# A nanobody against a Thermotogota nucleotidyltransferase domain-containing protein

Target sequence: MPVRSLDSSVMKWPSKKEIIEALKNWSDELFNDRNTLAVGYFGSYARGNYGVGSDLDVITIIKETNTPFEKRGINWGLFAIPVPVDLLIYTIDEWRKMKKEKSHFALKVEDEVVWLFKKADF

Starting nanobody: EVQLVESGGGLVQTGGSLRLSCTASGSISSFLLMGWYRQVPGTQYELVAGIWKTGRAAYEDSVKGRFTISRDNAKNTLYLQMNSLKPEDTGMYYCAGPSSGFSDPSWGQGTQVTVSS

This is the structural model for those sequences.
């Protein structure tokens, strides 16, 4: 349960509905990109236990990249999302490997992720 | 690889205007997102404005209402109209755009903008 309603700064913190609508608009721009296979959110917003100041955890699955994982975090049009975003970008091969190897992180994300879209070859 | 060349920078007084251009060596019509970035030496690159293939634009809060991004796919050119310039807008401005998704973006060499008080 959010605690936003108890604090004047919470009066300025966006609702979950506003945040997810902004994320959906962002993801719609990516849907037409051939390299993007899936976009979803996880973490406190997916579990429903977010609070004022919670970052939005976003996962994006792509076909391929030559960019090392640690350098993928360029701010890809996230200006329109009204909260800080932690954006994680994996290739489909990386994601499949993490799941096959039973990575604690991958299993936790799979358990809670809300996919905004998943393309057929995901 | 599409090559990008920035131009239009210069020295301008506070309150002045500049129009930056970014001309591509090939088609930009398929670029999902293009943007203008700036860097003050010794700092991280900061995305100033971005424009999606759909034409939807977004701006860093500090430039909203002062800067306008646009793209002309027929001329393979991205623009940044900068009005009401402030000393804190000083920096090297780069255009960039990935050819697809989250691939490595093509980057230009940059154009210097210097705003005097």
């Amino acid at each position: 349960m959010p605690v936003r309603s108890l604090d004047s700064s919470v009066m300025k913190w966006p609702s979950k509905k506003e945040i997810i609508e902004a994320l959906k608009n962002w993801s719609d721009e990516l849907f037409n990109d051939r390299n993007t296979l899936a976009v979803g959110y996880f973490g406190s917003y997916a579990r429903g236990n977010y609070g004022v100041g919670s970052d939005l955890d976003v996962i994006t699955i792509i076909k391929e990249t030559n960019t090392p994982f640690e350098k993928r975090g360029i701010n890809w049009g996230l200006f329109a999302i009204p909260v800080p975003v932690d954006l994680l970008i994996y290739t489909i091969d990386e994601w499949r490997k993490m799941k096959k190897e039973k990575s604690h992180f991958a299993l936790k994300v799979e358990d809670e992720v809300v996919w905004l879209f998943k393309k057929a070859d995901f | 690889e599409v090559q990008l060349v920035e131009s239009g920078g210069g020295l301008v007084q506070t309150g002045g205007s500049l129009r930056l251009s970014c001309t591509a060596s090939g088609s930009i019509s398929s670029f999902l997102l293009m943007g203008w970035y700036r860097q003050v030496p010794g700092t991280q690159y900061e995305l100033v404005a971005g424009i999606w293939k759909t034409g939807r634009a977004a701006y860093e809060d500090s430039v909203k209402g002062r800067f306008t991004i646009s793209r002309d796919n027929a001329k393979n050119t991205l623009y940044l109209q900068m009005n009401s310039l402030k000393p804190e807008d000083t920096g090297m401005y780069y255009c960039a755009g990935p050819s697809s998704g989250f691939s490595d973006p093509s980057w230009g060499q940059g154009t210097q903008v210097t705003v005097s008080s």

Numbering runs sequentially along each chain and follows no antibody scheme. All structures and binding outcomes here were computed, not measured.

The target site combined a helix bearing Trp26, Glu29 and Leu30, the strand residues Ile62 and Ile89, and loops around Asp33, Thr67 and Trp76. The nanobody engaged it with all three binding loops (CDR1 to CDR3) and part of its framework. Each step modified the best design so far, the incumbent, and replacements were carried forward only where stated.

## Step 1: R56T

Arg56 in CDR2 lay against target Glu29 and formed a salt bridge with it. With threonine there, the design ranked about the same. Thr56 hydrogen-bonded to Glu29, suggesting that a neutral partner could serve this carboxylate.

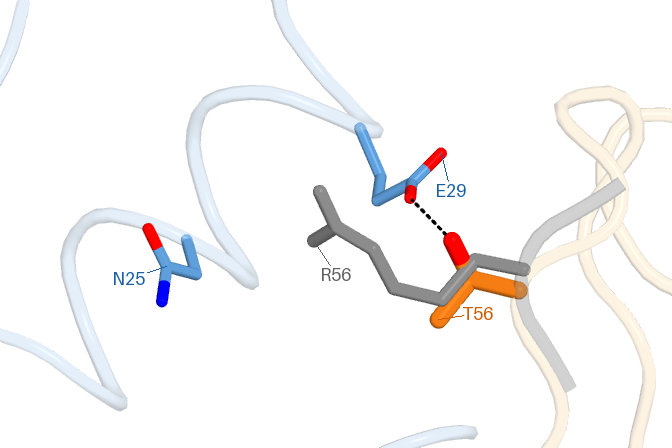
R56T beside target Asn25 and Glu29, with the old side chain gray, the new one orange and target residues blue. Dashes in these pictures mark polar contacts in a single prediction; the text follows the consensus of the predictions, so the two can differ.

## Step 2: W52H and A58W

In CDR2, Trp52 rested on target Trp26, Glu29 and Gly77, and Ala58 on target Phe79. The double replacement ranked far worse. No reliable binding arrangement emerged; either the smaller ring at 52 or the added bulk at 58 could have been responsible.

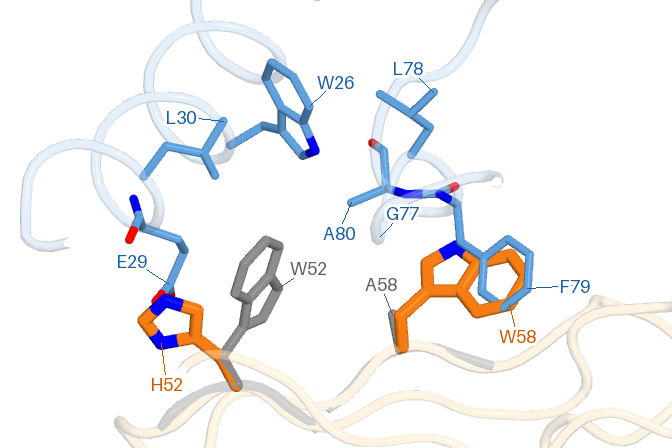
W52H and A58W laid onto the earlier pose, near target Trp26, Glu29, Gly77 and Phe79.

## Step 3: F102R and S103D

Phe102 in CDR3 nestled among target Trp26, Leu30, Thr60, Ile62 and Ile89, while Ser103 grazed target Thr67. Predicted affinity was far lower after both were replaced. The nanobody could not be placed with confidence, plausibly because charged side chains are costly to bury in a largely nonpolar patch.

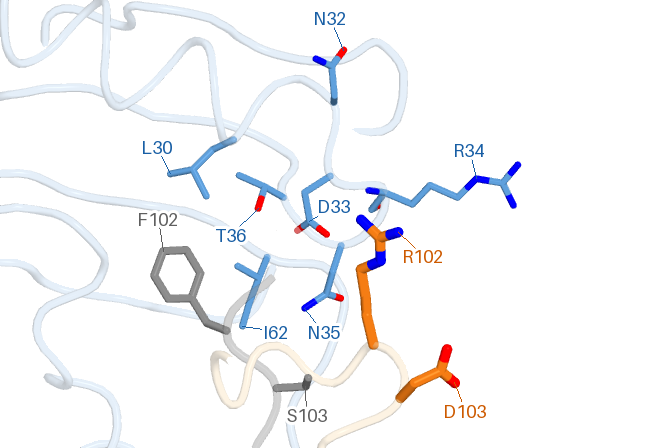
F102R and S103D laid onto the earlier pose, near target Leu30, Asp33 and Ile62.

## Step 4: T54S and A58V

In CDR2, Thr54 touched and hydrogen-bonded to target Glu29, and Ala58 met target Phe79. This pair was predicted to boost binding and was carried forward. Ser54 kept the hydrogen bond without threonine's methyl group, while Val58 had no consistent contact at this stage. The contacts did not explain the gain.

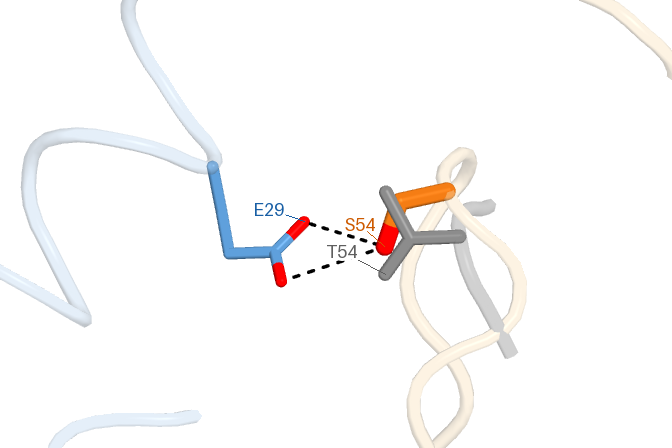
T54S beside target Glu29.

## Step 5: L32H and G101K

Leu32 in CDR1 leaned on target Leu30 and Asp33, and the backbone of Gly101 in CDR3 hydrogen-bonded to the same aspartate. The variant greatly underperformed in silico. Its placement was uncertain, so the loss of an aliphatic contact and crowding at the former glycine were only possible explanations.

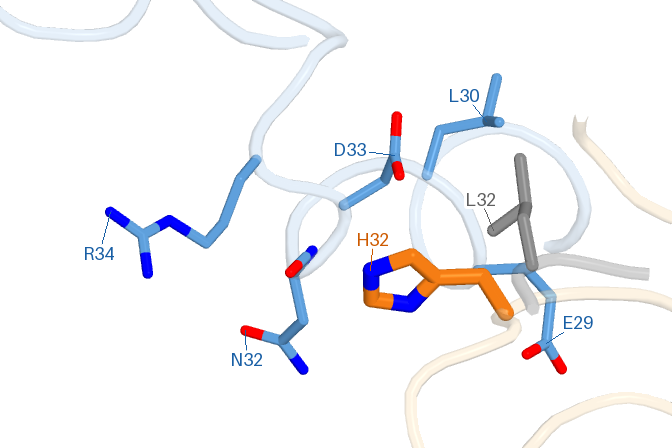
L32H laid onto the earlier pose, near target Leu30 and Asp33.

## Step 6: R56K

Lysine replaced the CDR2 arginine paired with target Glu29, preserving its charge. Predicted affinity was essentially unchanged, and the incumbent stayed. Lys56 only brushed Glu29, while contacts elsewhere were both gained and lost. Together with R56T, this suggested that the salt bridge was dispensable.

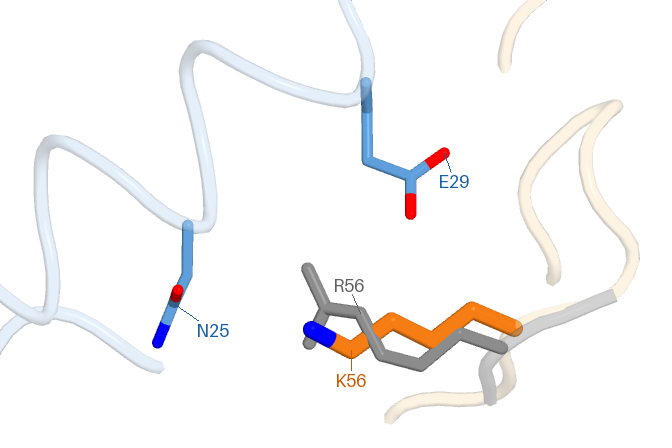
R56K beside target Asn25 and Glu29.

## Step 7: L33P and S100G

Leu33 in CDR1 contacted target Trp76, and Ser100 in CDR3 contacted target Asn35. The replacements were predicted to diminish binding. Pro33 still reached Trp76, but Gly100 had no lasting partner. That loss may have mattered, as may the altered backbone freedom that proline and glycine bring.

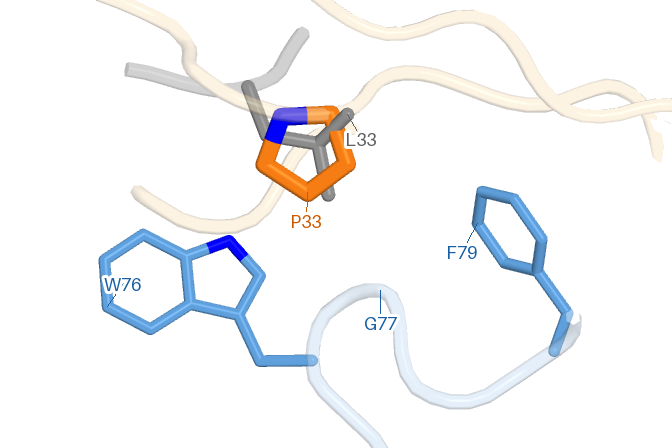
L33P beside target Trp76, Gly77 and Phe79.

## Step 8: F102L

The incumbent's Phe102 sat against target Trp26, Leu30, Thr60 and Ile89. The leucine variant ranked better and became the incumbent. Leu102 touched target Trp26, Leu30 and Trp76. Nearby, nanobody Ser103 and Asp104 gained hydrogen bonds to target Thr65, and Asp104 also bonded to the backbone of target Thr67. A smaller, still hydrophobic side chain probably let CDR3 settle more favorably.

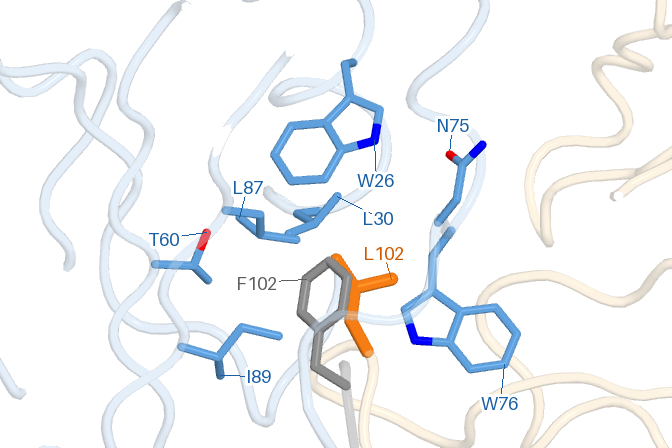
F102L among target Trp26, Leu30, Thr60, Trp76 and Ile89.

## Step 9: S103T and P105E

In CDR3, Ser103 now hydrogen-bonded to target Thr65, and Pro105 lay on target Trp76. The variant outperformed the incumbent in silico and succeeded it. Thr103 kept the bond and added packing against target Thr65, Arg72 and Ile89, while Glu105 stayed on Trp76. Nanobody Ser100 gained a hydrogen bond to target Asn35. Threonine's methyl group may have filled spare space, although neither replacement was tried alone.

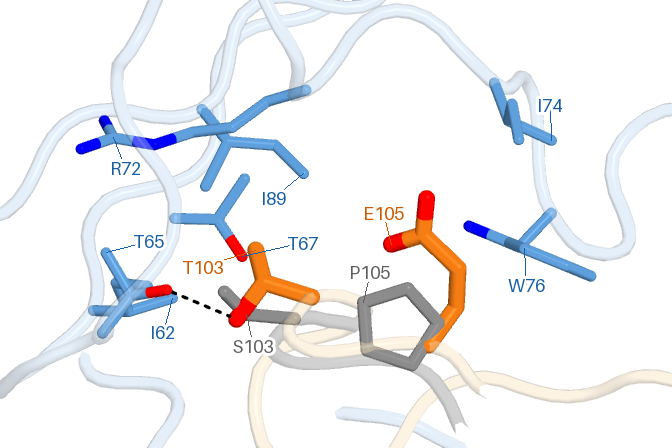
S103T and P105E near target Thr65, Arg72, Trp76 and Ile89.

## Step 10: S54R and D104N

Ser54 in CDR2 hydrogen-bonded to target Glu29, while Asp104 in CDR3 held target Thr65, Asn66 and Thr67 in a hydrogen-bond network. The new design was predicted to bind far worse. Arg54 formed a salt bridge with Glu29; Asn104 kept bonds to both threonines but lost those to the target backbone. An amide may have been a poor substitute for carboxylate there, though arginine could also have contributed.

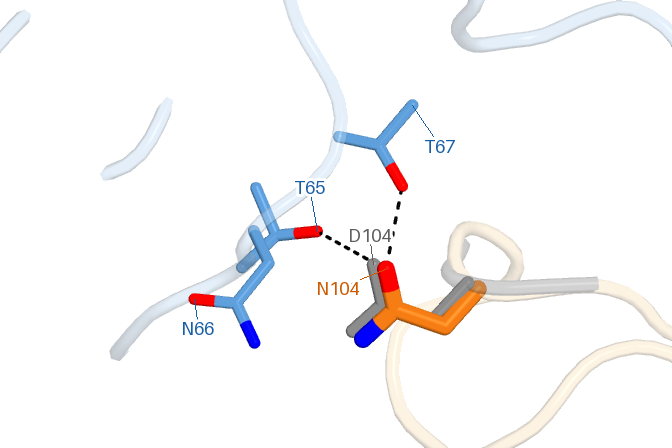
D104N beside target Thr65, Asn66 and Thr67.

## Step 11: G101F and L102R

In CDR3, Gly101 bonded through its backbone to target Asp33, and Leu102 lay among target Trp26, Leu30 and Trp76. Replacing both gave a far lower predicted affinity. The nanobody shifted, bringing Phe101 onto Trp76 and leaving Arg102 without a stable contact. As in step 3, arginine seemed ill suited to the nonpolar patch, but its effect was not isolated.

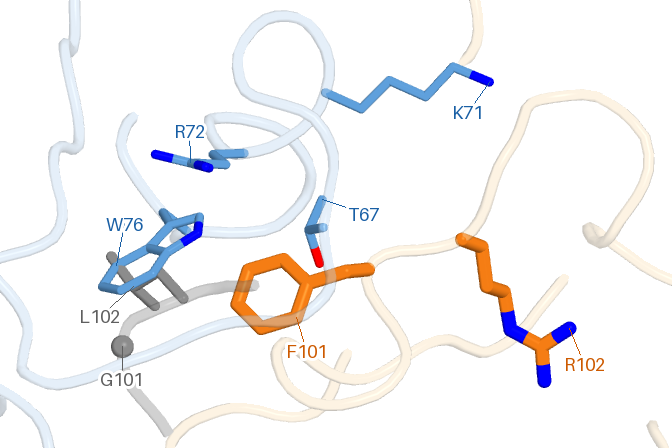
G101F and L102R near target Arg72 and Trp76, with the old binder laid onto the new pose.

## Step 12: L33N and D104E

Nanobody Leu33 covered target Trp76, and Asp104 gripped the target loop from Thr65 to Thr67. This combination ranked far worse. Asn33 still touched Trp76 and added a hydrogen bond, but Glu104 merely skimmed Thr67, and nanobody Ser100 lost target Asn35. Glutamate's extra methylene may have misplaced the carboxylate, with polarity at 33 another possible cost.

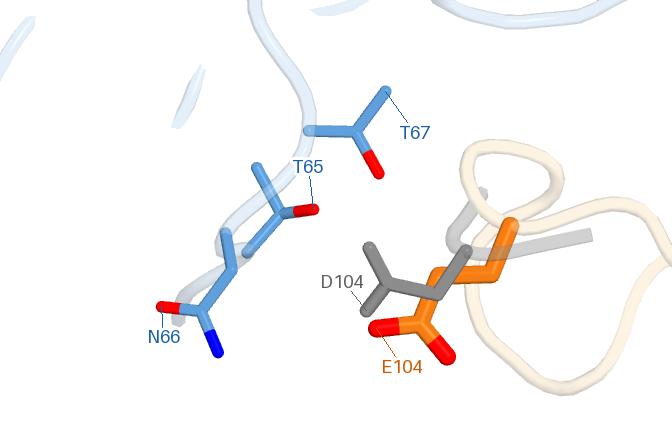
D104E beside target Thr65, Asn66 and Thr67.

## Step 13: W52K

Trp52 in CDR2 spanned target Trp26, Glu29 and Gly77. Lysine in its place was predicted to diminish binding sharply. As with the earlier histidine variant, no dependable complex was found. The broad indole surface apparently mattered more than a potential charge pairing with Glu29.

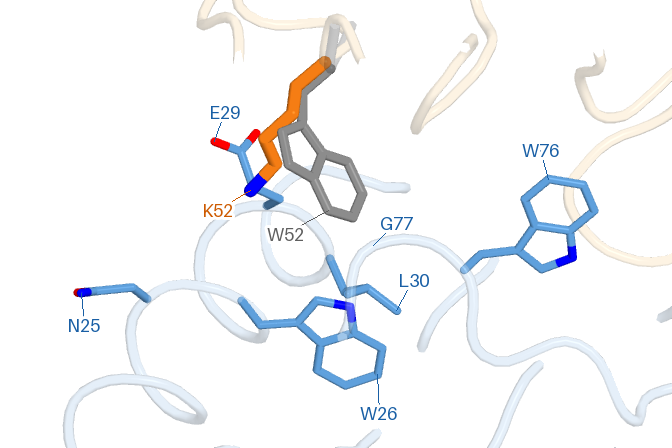
W52K laid onto the earlier pose, near target Trp26, Glu29 and Gly77.

## Step 14: G97V

Gly97, near the start of CDR3, made glancing contact with target Trp76. The valine variant underperformed by a wide margin in silico. Val97 found no steady partner, and the nanobody moved, forming new hydrogen bonds but losing those from its Ser100 to target Asn35. A branched side chain probably did not fit the loop's previous shape.

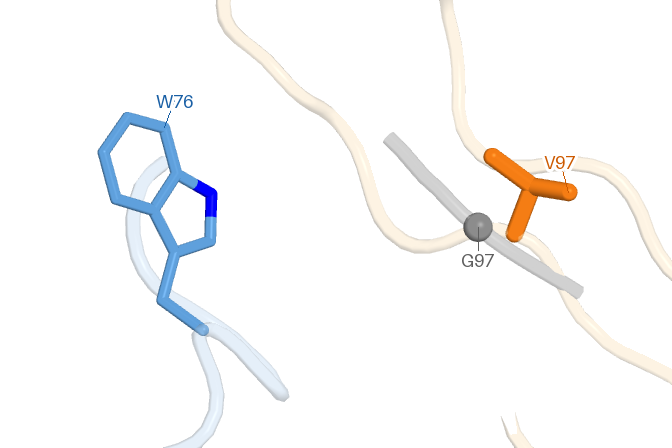
G97V beside target Trp76.

## Step 15: D104T

Nanobody Asp104, bonded to side-chain and backbone groups along target Thr65 to Thr67, was now replaced alone. The design was predicted to bind far worse. Thr104 retained only a faint contact with Thr67. Taken with the asparagine and glutamate variants, this suggested that the network needed both aspartate's carboxylate and its length.

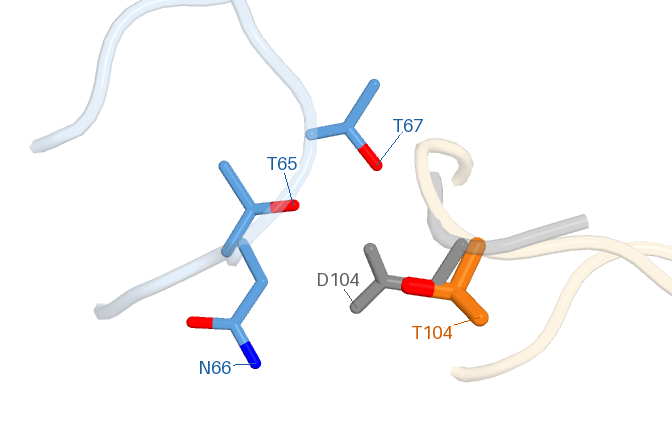
D104T beside target Thr65, Asn66 and Thr67.

## Step 16: L33D

Leu33 in CDR1 offered target Trp76 a nonpolar surface. With aspartate there, predicted affinity was much lower. Asp33 touched Trp76 and hydrogen-bonded to it and to target Asn75, but nanobody Tyr37 and Pro98 lost the tryptophan as the packing rearranged. The new bonds probably could not repay the cost of stripping water from a charge.

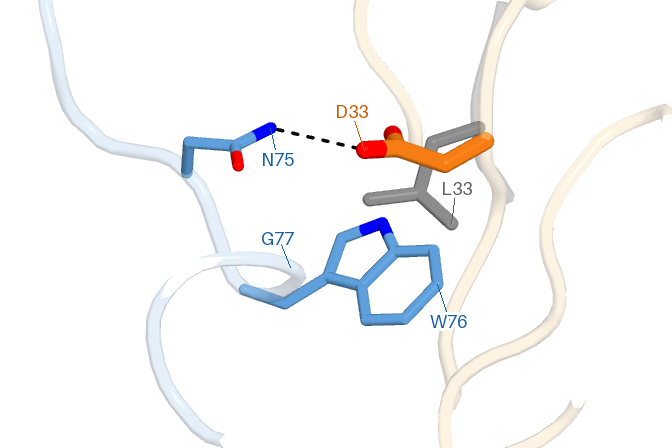
L33D beside target Asn75, Trp76 and Gly77.

## Step 17: S100N and T103L

In CDR3, Ser100 hydrogen-bonded to target Asn35, while Thr103 bonded to target Thr65 and also touched target Arg72 and Ile89. The pair ranked worse. Asn100 scarcely reached Asn35, and Leu103 kept contact with Thr65 and Arg72 but lost Ile89 and the hydrogen bond. Small hydroxyl side chains seemed a better fit, though the two effects could not be separated.

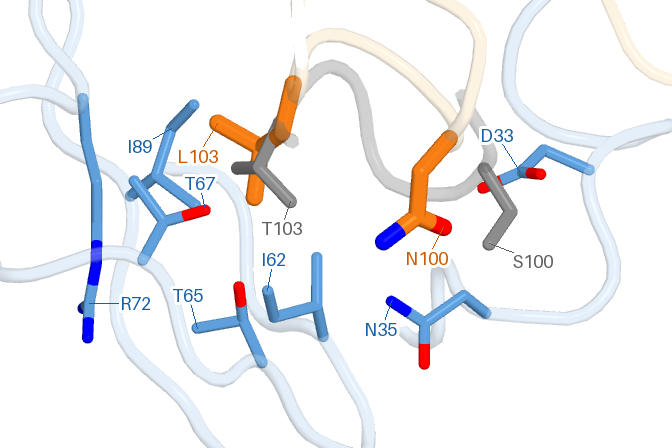
S100N and T103L near target Asn35, Thr65, Arg72 and Ile89.

## Step 18: T103D

Nanobody Thr103 combined its bond to target Thr65 with packing against target Arg72 and Ile89. Aspartate was predicted to diminish binding greatly. Asp103 hydrogen-bonded to target Thr65 and Thr67 but left Arg72 and Ile89, and nanobody Tyr37 and Pro98 lost target Trp76. Extra polar contacts apparently did not offset the lost packing.

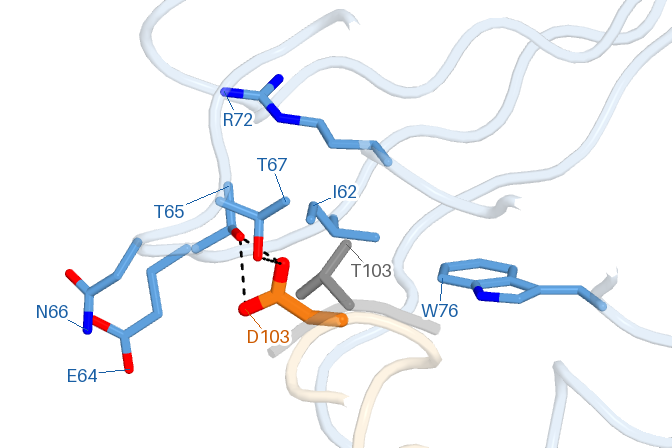
T103D near target Thr65, Thr67, Arg72 and Trp76.

## Step 19: G101T

Gly101 in CDR3 reached target Asp33 through a backbone hydrogen bond. The threonine variant ranked far worse. That bond disappeared, Thr101 only grazed target Asn35 and Glu64, and nanobody Ser100 lost its hold on Asn35. This stretch probably depended on glycine's small size or flexibility, consistent with the lysine and phenylalanine variants.

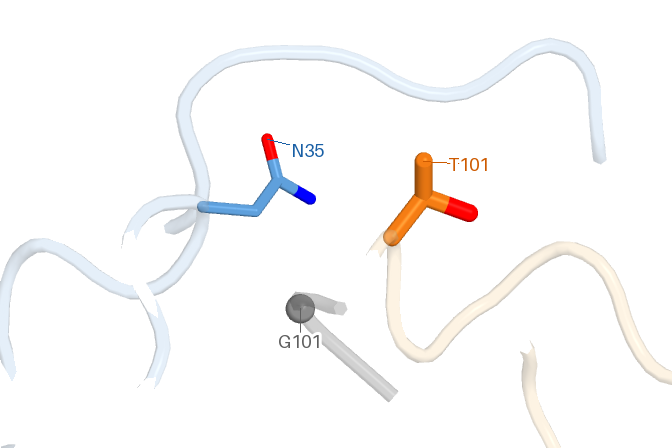
G101T near target Asn35, with the old binder laid onto the new pose.

## The final design

The best design was the incumbent from step 9, carrying T54S, A58V, F102L, S103T and P105E. It ranked far better than the starting nanobody, and its interface was predicted with confidence.

Final sequence: EVQLVESGGGLVQTGGSLRLSCTASGSISSFLLMGWYRQVPGTQYELVAGIWKSGRAVYEDSVKGRFTISRDNAKNTLYLQMNSLKPEDTGMYYCAGPSSGLTDESWGQGTQVTVSS

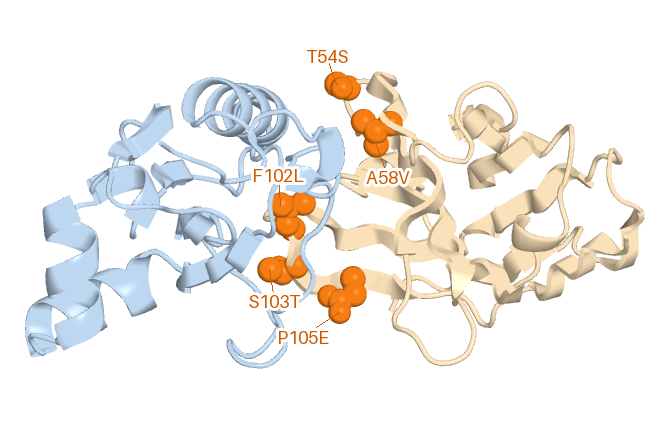
The final complex, with the target pale blue, the binder pale orange and side chains that differ from the start as orange spheres.

## What this target wants from a binder

The predictions favored a hydrophobic center bordered by closely fitted hydrogen bonds. Against the target helix, they preferred the broad ring of nanobody Trp52 and leucine over phenylalanine at 102. Target Trp76 was enclosed by nanobody residues including Leu33, Tyr37, Pro98 and Trp107, while nanobody Leu47 and Val58 met target Phe79 in the final model.

In CDR3, the predictions favored aspartate at 104 for the target's Thr65 to Thr67 loop, and glycine at 97 and 101. Small hydroxyl side chains appeared to suit 100 and 103, with threonine at 103 supplying packing as well, though much of that evidence came from paired replacements. Nanobody position 56 tolerated both threonine and lysine.

The predictions argued against charges at nanobody positions 33, 52 and probably 102, aspartate at 103, bulk at either glycine, and even close relatives of aspartate at 104. New hydrogen bonds or salt bridges did not rescue designs that lost the existing fit.